# Changes to an antibody Fv against small nuclear ribonucleoprotein E

The target is small nuclear ribonucleoprotein E: MTYKTENVRKFNLLPINVLFRCLVNKSRIQVWLRDNVNLRIEGTLLGFDEHFNLVLDDAERVEKHKARKMLGRTFVKGESLILVRSIDGASVA

The starting Fv, numbered sequentially along its heavy (H:) and light (L:) chains: VH: EVQLVESGGGLVQPGGSLRLSCAASGFTSGYYDDNWVRQAPGKGLEWVSYISQDGDFTYYADSVKGRFTISRDNAKNSLYLQMNSLRAEDTAVYYCARINYRLRGGYAFDHWGQGTLVTVSS VL: DIQLTQSPSSLSASVGDRVTITCQASQDIGSNLNWYQQKPGKAPKLLIYDASTLHTGVPSRFSGSGSGTDFTFTISSLQPEDIATYYCQQGLGIFKSTFGGGTKVEIK

The predicted pose of the binder on its target:
């Protein structure tokens, strides 16, 4: 019988193998942020470290019901991450 | 033409400090990711440190972590490496190197300075 | 971290010979490997990026191939000006870069 809340499990670390494969494949990724769950940042993964700090290129700020905003090269602190996922083909142009 | 020029190398005793500079000129407008790479006499290339274009993100090789600090001043088109607590194994030619983010598939150092020699000797 | 093992550490060849250098990565890095030439007393110069793409202004006698863990650099016909040390570098990201140990190429 567990007493854990489901919200705590959503903030766990992503497998480092997933980030590594995104780096190898030059994938465009989407990150979800702890401080604002409606905010997404999309960009090409340029690098990451053991604390899951990320550097993204051609990054875009994506908010519900707002136009995308170009951010360029952007640093994302690992402590701010909830989720990272690959978004194939969405970033061309 | 584009150019990177290092300066500030010299002879220093173990435990001493030295500050290297790298001046950039001729590059198109914008901000660049920059690195320090070193080469001990007769040895290969060793990456030392990275700084992002806005200066907010830095990384260091384990061999220099806690002793070296990379910084930049974009208004002066300059990159710096503050080296503290220097050791004999830090003796090397230090290059500044710039990543061309437009090269597809690889983040290669397509521009290098000519290097500045740092000698750490008792 | 990604380690790069470069072979051979040195070689001698005659002008006109085909020269082959290998670089082996400790993990699958896709095509994220770059090659540099460093002439004595000079800074390194980028020759090839993304495993096989020739950098602007580099002579066509230089080529690269491979993916995953095994990479090859070739000079199809060695020239006197090709005396240098050649390095592979993993370009998997913009930091924590790794270089191979280098291959010194000399003329017999």
């Amino acid at each position: 019988m567990t007493y854990k809340t489901e919200n705590v499990r959503k903030f766990n670390l992503l497998p480092i193998n997933v980030l590594f494969r995104c780096l190898v494949n030059k994938s465009r990724i989407q990150v979800w942020l702890r401080d604002n769950v409606n905010l997404r940042i999309e960009g090409t993964l340029l690098g990451f470290d053991e604390h899951f700090n990320l550097v993204l290129d051609d990054a875009e700020r994506v908010e519900k019901h707002k136009a995308r905003k170009m951010l360029g090269r952007t640093f994302v602190k690992g402590e701010s991450l909830i989720l990272v996922r690959s978004i194939d083909g969405a970033s061309v142009a | 033409e584009v150019q990177l020029v290092e300066s500030g190398g010299g002879l220093v005793q173990p435990g001493g400090s030295l500050r290297l500079s790298c001046a950039a000129s001729g590059f198109t407008s914008g901000y660049y990711d920059d690195n320090w790479v070193r080469q001990a006499p007769g040895k290969g290339l060793e990456w030392v440190s990275y700084i992002s274009q806005d200066g907010d993100f830095t990384y260091y090789a384990d061999s220099v972590k806690g002793r070296f600090t990379i910084s930049r001043d974009n208004a002066k088109n300059s990159l710096y490496l503050q080296m503290n607590s220097l050791r004999a194994e830090d003796t090397a030619v230090y290059y500044c190197a710039r990543i061309n983010y437009r090269l597809r598939g690889g983040y290669a150092f397509d521009h290098w300075g000519q290097g500045t020699l740092v000698t750490v000797s008792s | 971290d990604i380690q790069l093992t470069q072979s051979p550490s040195s070689l001698s060849a005659s002008v006109g010979d085909r020269v082959t250098i290998t670089c082996q990565a400790s993990q699958d890095i896709g095509s994220n490997l770059n090659w540099y030439q460093q002439k004595p007393g000079k800074a390194p110069k980028l020759l090839i990026y993304d495993a096989s793409t020739l950098h602007t202004g580099v002579p066509s006698r230089f080529s690269g191939s491979g993916s995953g863990t095994d990479f090859t650099f070739t000079i199809s016909s060695l020239q006197p000006e090709d005396i240098a040390t050649y390095y592979c570098q993993q370009g998997l990201g913009i930091f924590k870069s790794t270089f191979g140990g280098g291959t010194k190429v000399e003329i017999k």

Every structure and effect here is a computed prediction, with nothing measured at the bench.

## L:D50E, L:G93L and L:F95L

When L:D50E, L:G93L and L:F95L enter the starting design, predicted binding declines sharply. Beforehand, L:F95 rests against target G47, F48 and V55, L:G93 grazes target L23 and L46, and L:D50 has no stable contact. The mutant cannot be placed reliably. Crowding at the glycine and loss of the aromatic ring are both plausible causes, but the three changes cannot be separated.

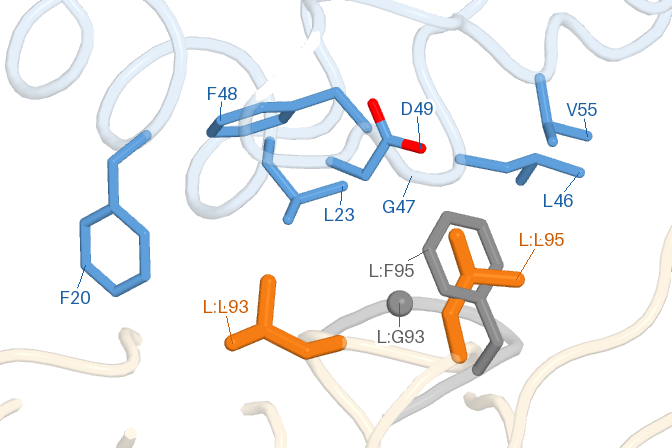
L:F95L and L:G93L near target L23, L46, F48 and V55, with old side chains gray, new ones orange and target residues blue. Here and below, any dashes link polar atoms that lie close in one sampled model; the text goes by what most predictions agree on, which may be fewer bonds.

## L:F95W

The L:F95W mutant looks like neither a better nor a worse predicted binder than the starting design. Tryptophan covers the same target G47, F48 and V55 as phenylalanine. The patch seems to accept a larger aromatic ring without rewarding it, and L:F95 stays.

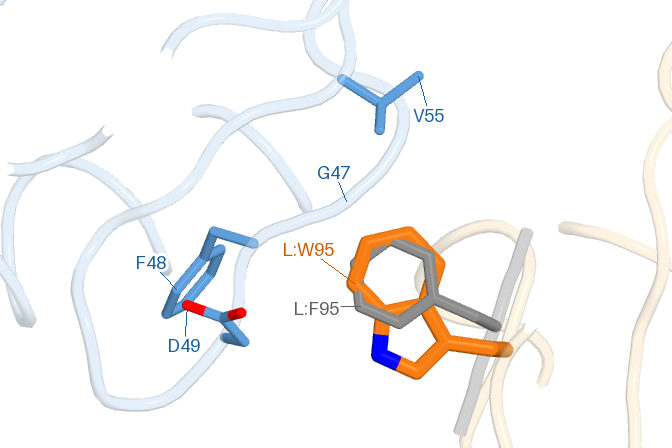
L:F95W beside target G47, F48, D49 and V55.

## L:G93W

A single change, L:G93W, brings a large decline in predicted binding. The glycine lies close to target L23 and L46, and with tryptophan there is no convincing bound arrangement. Its neighbours L:L92 and L:I94 both press on the target, so a bulky ring between them probably lacks room or distorts CDR-L3.

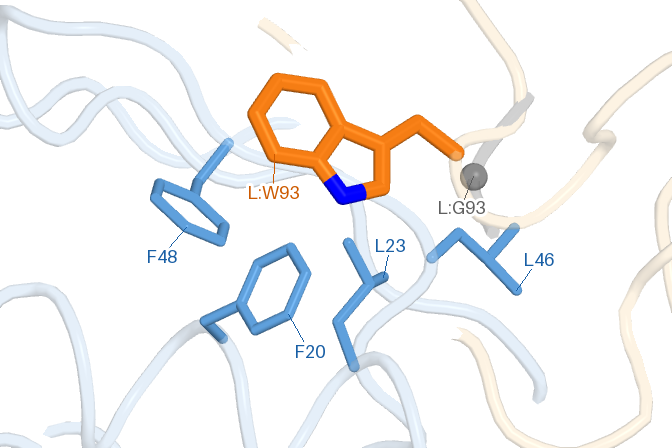
L:G93W near target F20, L23, L46 and F48.

## H:D33Q, H:Y59F and L:S31D

H:D33Q, H:Y59F and L:S31D together give a far worse predicted binder. H:D33 normally forms a salt bridge with target R73, H:Y59 lies against target D49, and L:S31 has no regular partner. The mutant has no dependable pose. Neutralizing the aspartate is a reasonable suspect, though the lost hydroxyl or the new light-chain charge could also matter.

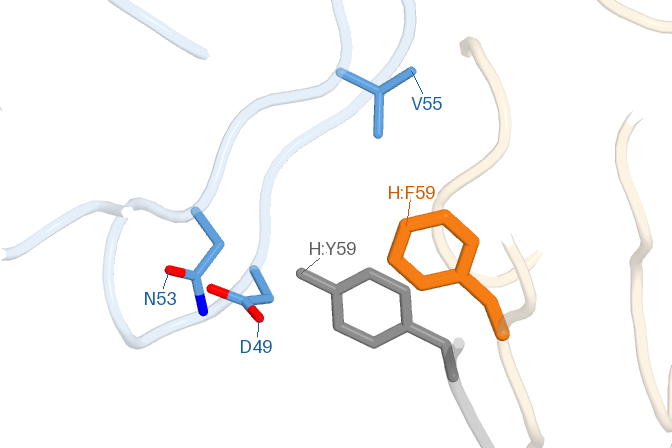
H:Y59F near target D49, N53 and V55.

## H:Y101L

Engineered into the starting design, H:Y101L tightens predicted binding. This CDR-H3 tyrosine leans on target R73, whereas leucine only brushes it. Meanwhile H:F57 gains target R73 and T74 and gives up V55. The smaller side chain may let the heavy chain settle more comfortably around the arginine. This mutant becomes the best design so far.

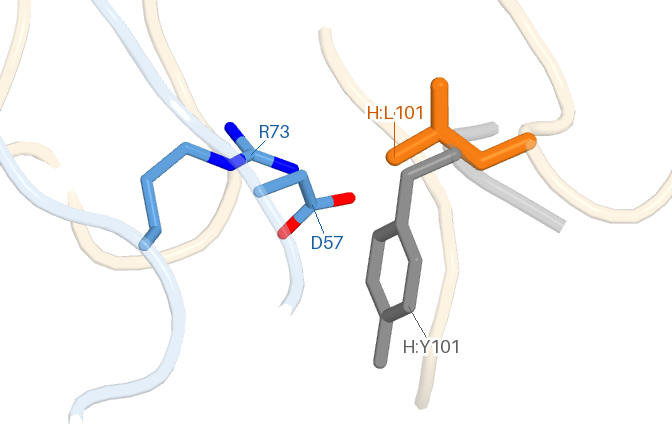
H:Y101L beside target D57 and R73.

## H:F57P, H:Y107R and L:L92W

With H:F57P, H:Y107R and L:L92W, modelled binding deteriorates severely against the best design so far. Three packing sites change at once: H:F57 on target R73, T74 and F75, H:Y107 on target L46, and L:L92 on target F20, L23 and V24. No credible complex emerges. The proline's backbone constraint, the added charge or the tryptophan's bulk could each be responsible.

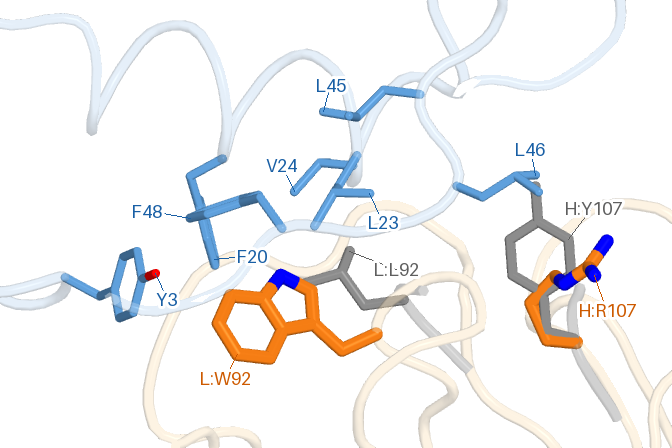
L:L92W and H:Y107R laid onto the earlier design's pose, near target F20, L23, V24 and L46.

## H:I99L

When H:I99L is introduced into the best design so far, predicted binding improves. Neither isoleucine nor leucine keeps a contact with the target. The gains lie further along CDR-H3, where H:R102 forms a salt bridge with target D58 and H:Y107 reaches target K26. Moving the side-chain branch may reposition the loop from its base. The change is kept alongside H:Y101L.

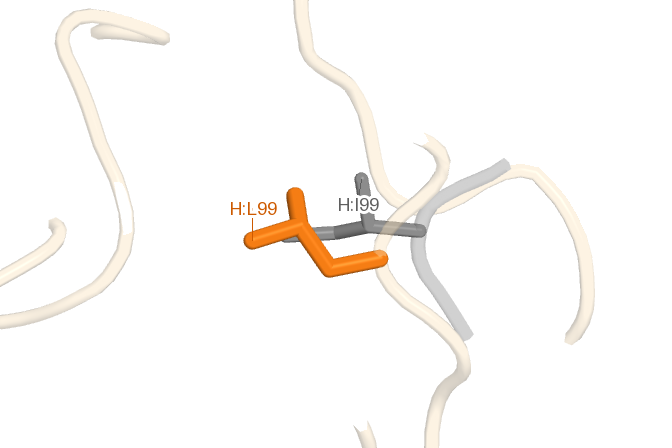
H:I99L, with no target residue near enough to draw.

## H:L101F

The H:L101F mutant looks like a worse predicted binder than the best design so far. Phenylalanine presses on target L46 and R73, which leucine only skims. However, target R73 loses its hydrogen bond with H:Y50 and its packing with H:F57, and H:Y59 leaves target V55. Leucine has now outperformed two aromatics here, suggesting that a ring disturbs its neighbours' contacts.

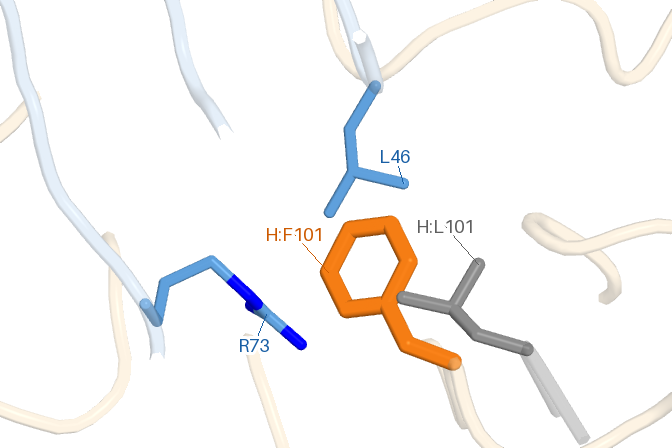
H:L101F beside target L46 and R73.

## H:D34M, H:Y59L and L:S97P

Three changes are made, H:D34M, H:Y59L and L:S97P, and the predicted outcome is an improvement. Of the old residues, only H:Y59 holds a target contact, with V55, and none of the new ones does. H:F57 and L:F95 now pick up target V55, while H:F57 releases target R73. Better loop support or extra room for the phenylalanines could explain this, but no single change can be credited. All three carry forward.

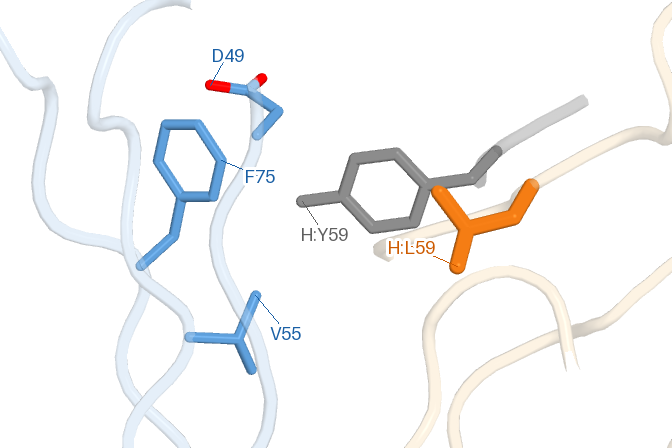
H:Y59L near target D49, V55 and F75.

## H:Y107M

H:Y107M gives a worse predicted binder. Methionine still meets target K26 and L46, as tyrosine does, but H:L101 loses its packing against target L46. A flat, rigid ring may organize this corner of the interface better than a flexible chain.

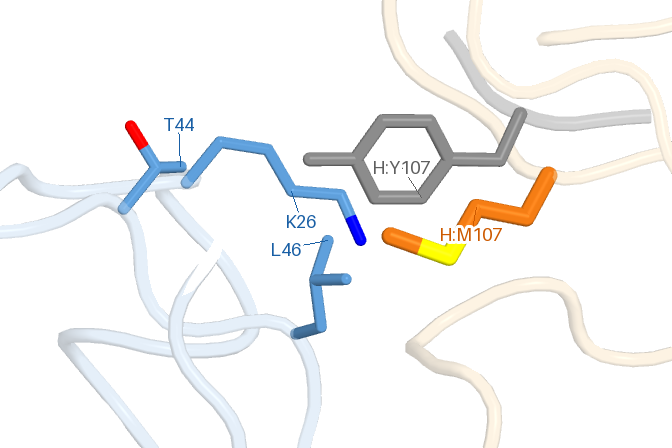
H:Y107M beside target K26, T44 and L46.

## H:F57V

Built into the best design so far, H:F57V loosens predicted binding. The CDR-H2 phenylalanine spans target V55 and F75, two hydrophobic strand residues, and valine scarcely reaches either. Being nonpolar is apparently not enough without the length to cover them.

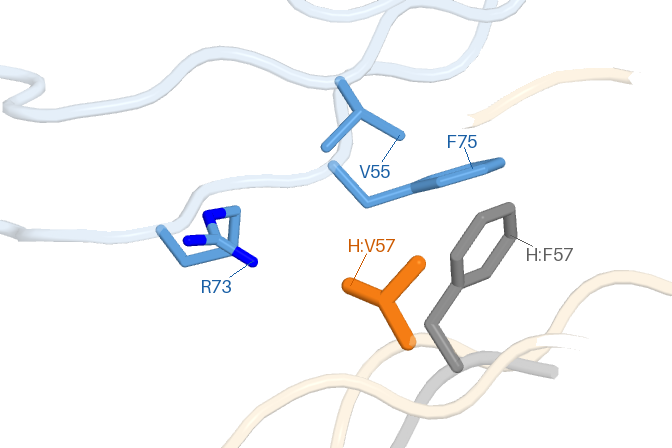
H:F57V near target V55, R73 and F75.

## H:R102G, L:N32V and L:F95P

With H:R102G, L:N32V and L:F95P, computed binding deteriorates drastically. In the best design so far, H:R102 pairs with target D57 and D58, L:N32 hydrogen-bonds to target K26 and the V24 backbone, and L:F95 covers target G47, F48, D49 and V55. The mutant lacks the charge, the amide and the ring, and finds no reliable placement. Which loss matters most is unresolved.

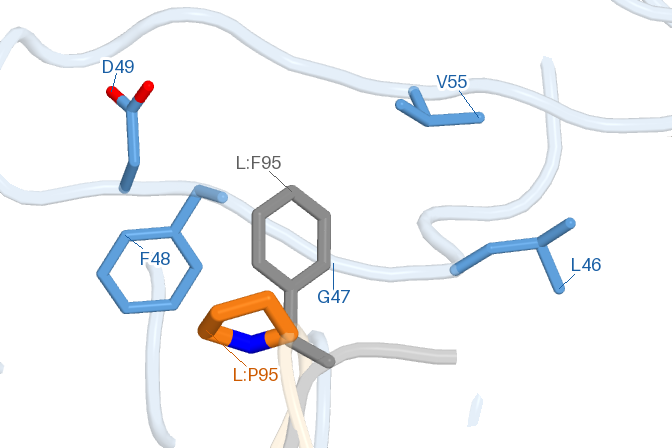
L:F95P laid onto the earlier design's pose, near target G47, F48, D49 and V55.

## L:G30E

When L:G30E is introduced, predicted binding declines steeply. This CDR-L1 glycine only grazes target V24, yet the mutant has no well-defined pose, so the contacts alone do not explain the result. Glutamate may crowd the end of the target helix, or the loop may need a backbone shape that favors glycine.

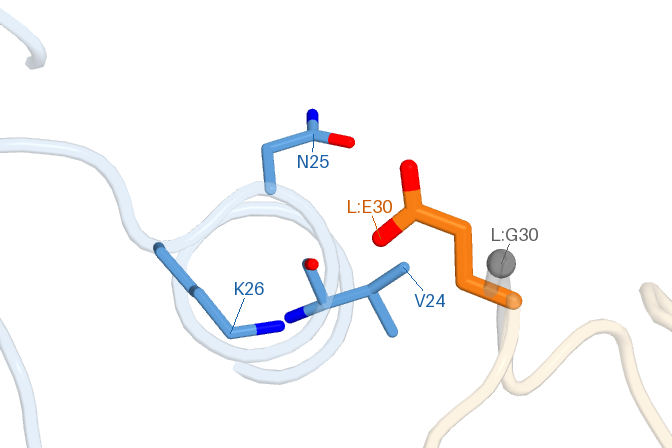
L:G30E near target V24, N25 and K26.

## H:Y107W

The H:Y107W mutant is predicted to bind worse than the best design so far. Tryptophan retains tyrosine's contacts with target K26 and L46 and adds T44, which offers no obvious reason for the decline. Since methionine also falls short, tyrosine's particular shape or hydroxyl may matter more than the surface covered.

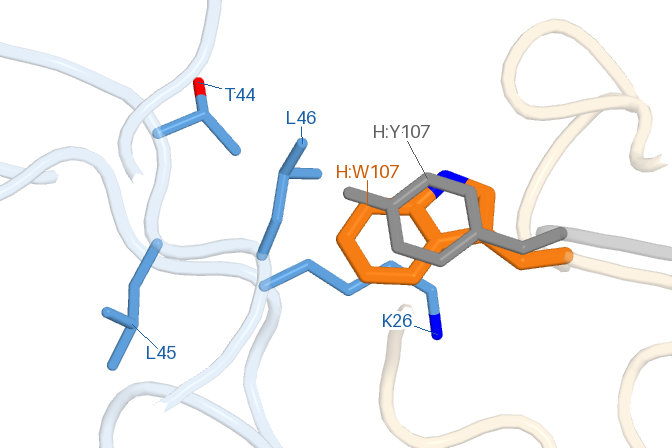
H:Y107W beside target K26, T44, L45 and L46.

## H:D33H, H:Y107R and L:L92M

The binder receives H:D33H, H:Y107R and L:L92M, and the outcome is a large predicted decline. The changes remove the acidic partner of target R73, put a positive charge near target K26 and L46, and replace the leucine on target F20, L23 and V24. No trustworthy pose remains. Poorer charge matching is plausible, though these changes are not tested separately.

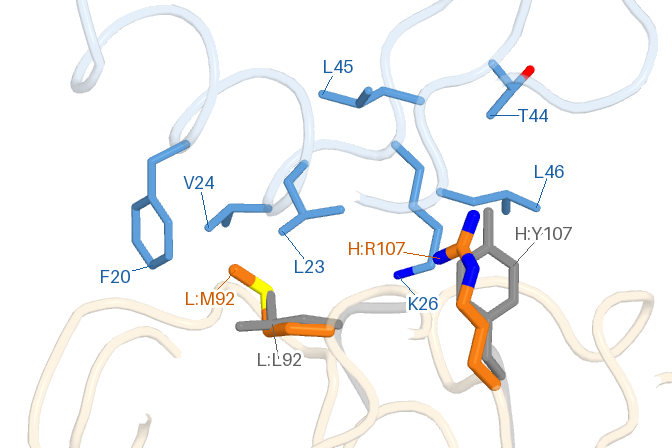
H:Y107R and L:L92M laid onto the earlier design's pose, near target F20, V24, K26 and L46.

## H:D33W, L:G93N and L:I94T

H:D33W, L:G93N and L:I94T make a far worse predicted binder. Beforehand, L:I94 sits against target L46 and V55 and shares a backbone-to-backbone hydrogen bond with L46, which L:G93 lightly touches. Threonine could keep that bond but offers less nonpolar surface, asparagine adds bulk, and tryptophan cannot replace the salt bridge from H:D33 to target R73. The mutant's placement is uncertain, and any of these may contribute.

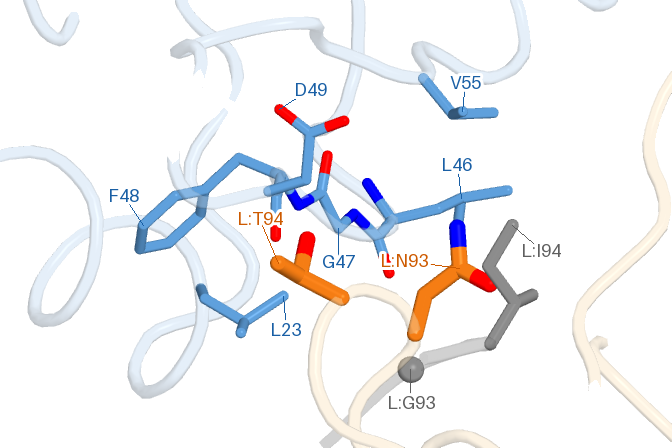
L:I94T and L:G93N laid onto the earlier design's pose, near target L23, L46 and V55.

## L:L92Y

Engineered into the best design so far, L:L92Y greatly loosens predicted binding. Leucine nestles among F20, L23 and V24 on the target helix, while tyrosine leaves no convincing complex. This hydrophobic patch probably cannot accommodate a longer, rigid side chain with a polar tip, and L:L92 stays.

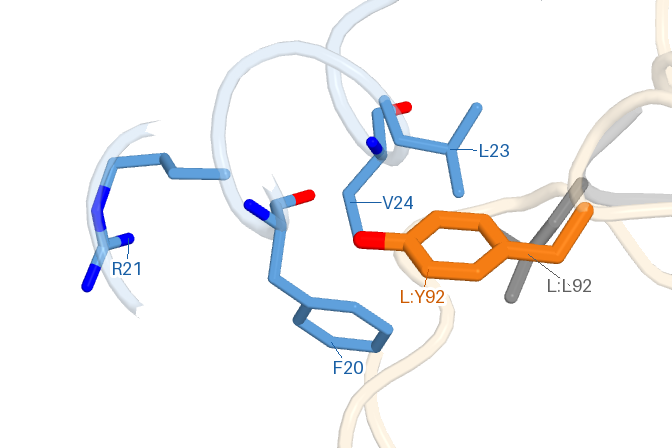
L:L92Y laid onto the earlier design's pose, near target F20, R21, L23 and V24.

## The final design and what the target favors

The best design overall carries H:D34M, H:Y59L, H:I99L, H:Y101L and L:S97P. It is predicted to bind far better than the start, with moderate confidence in the modelled interface.

Its sequence: VH: EVQLVESGGGLVQPGGSLRLSCAASGFTSGYYDMNWVRQAPGKGLEWVSYISQDGDFTLYADSVKGRFTISRDNAKNSLYLQMNSLRAEDTAVYYCARLNLRLRGGYAFDHWGQGTLVTVSS VL: DIQLTQSPSSLSASVGDRVTITCQASQDIGSNLNWYQQKPGKAPKLLIYDASTLHTGVPSRFSGSGSGTDFTFTISSLQPEDIATYYCQQGLGIFKPTFGGGTKVEIK

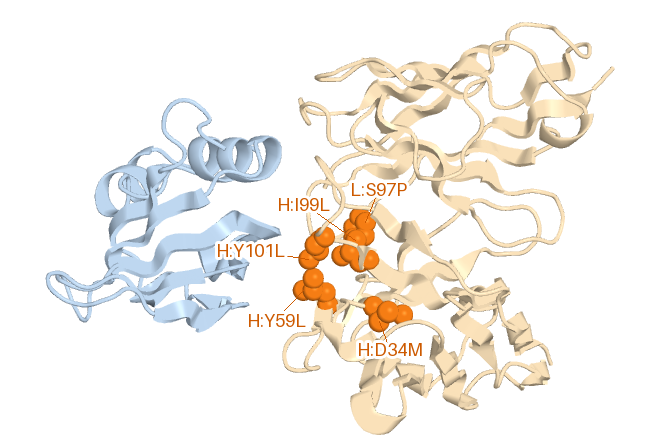
The final complex, with the target pale blue, the binder pale orange and side chains that differ from the start as orange spheres.

On the light chain, the predictions favor a closely fitted hydrophobic CDR-L3. That means leucine at L:92 against the target helix, glycine at L:93, and phenylalanine or tryptophan at L:95 over target G47, F48 and V55, with L:I94 supplying packing and a backbone hydrogen bond at target L46. Nearby, L:I2 and L:Q27 cover target F20, and L:N32 hydrogen-bonds to target V24 and K26.

On the heavy chain, they favor phenylalanine at H:57 across target V55 and F75, tyrosine at H:107 on target K26 and L46, and leucine at H:101. H:D33 and H:Y50 hold target R73, while H:R102 pairs with target D57 and D58. These polar partners look worth keeping, although none is changed alone.

The predictions argue against large side chains at L:G30 and L:G93, aromatic rings at L:92 or H:101, and shortening H:F57. Extra bulk at the contact surface brings no predicted gain here. The improvements instead accompany smaller side chains at its edge and changes at supporting positions such as H:99, which appear to help the existing contact residues fit.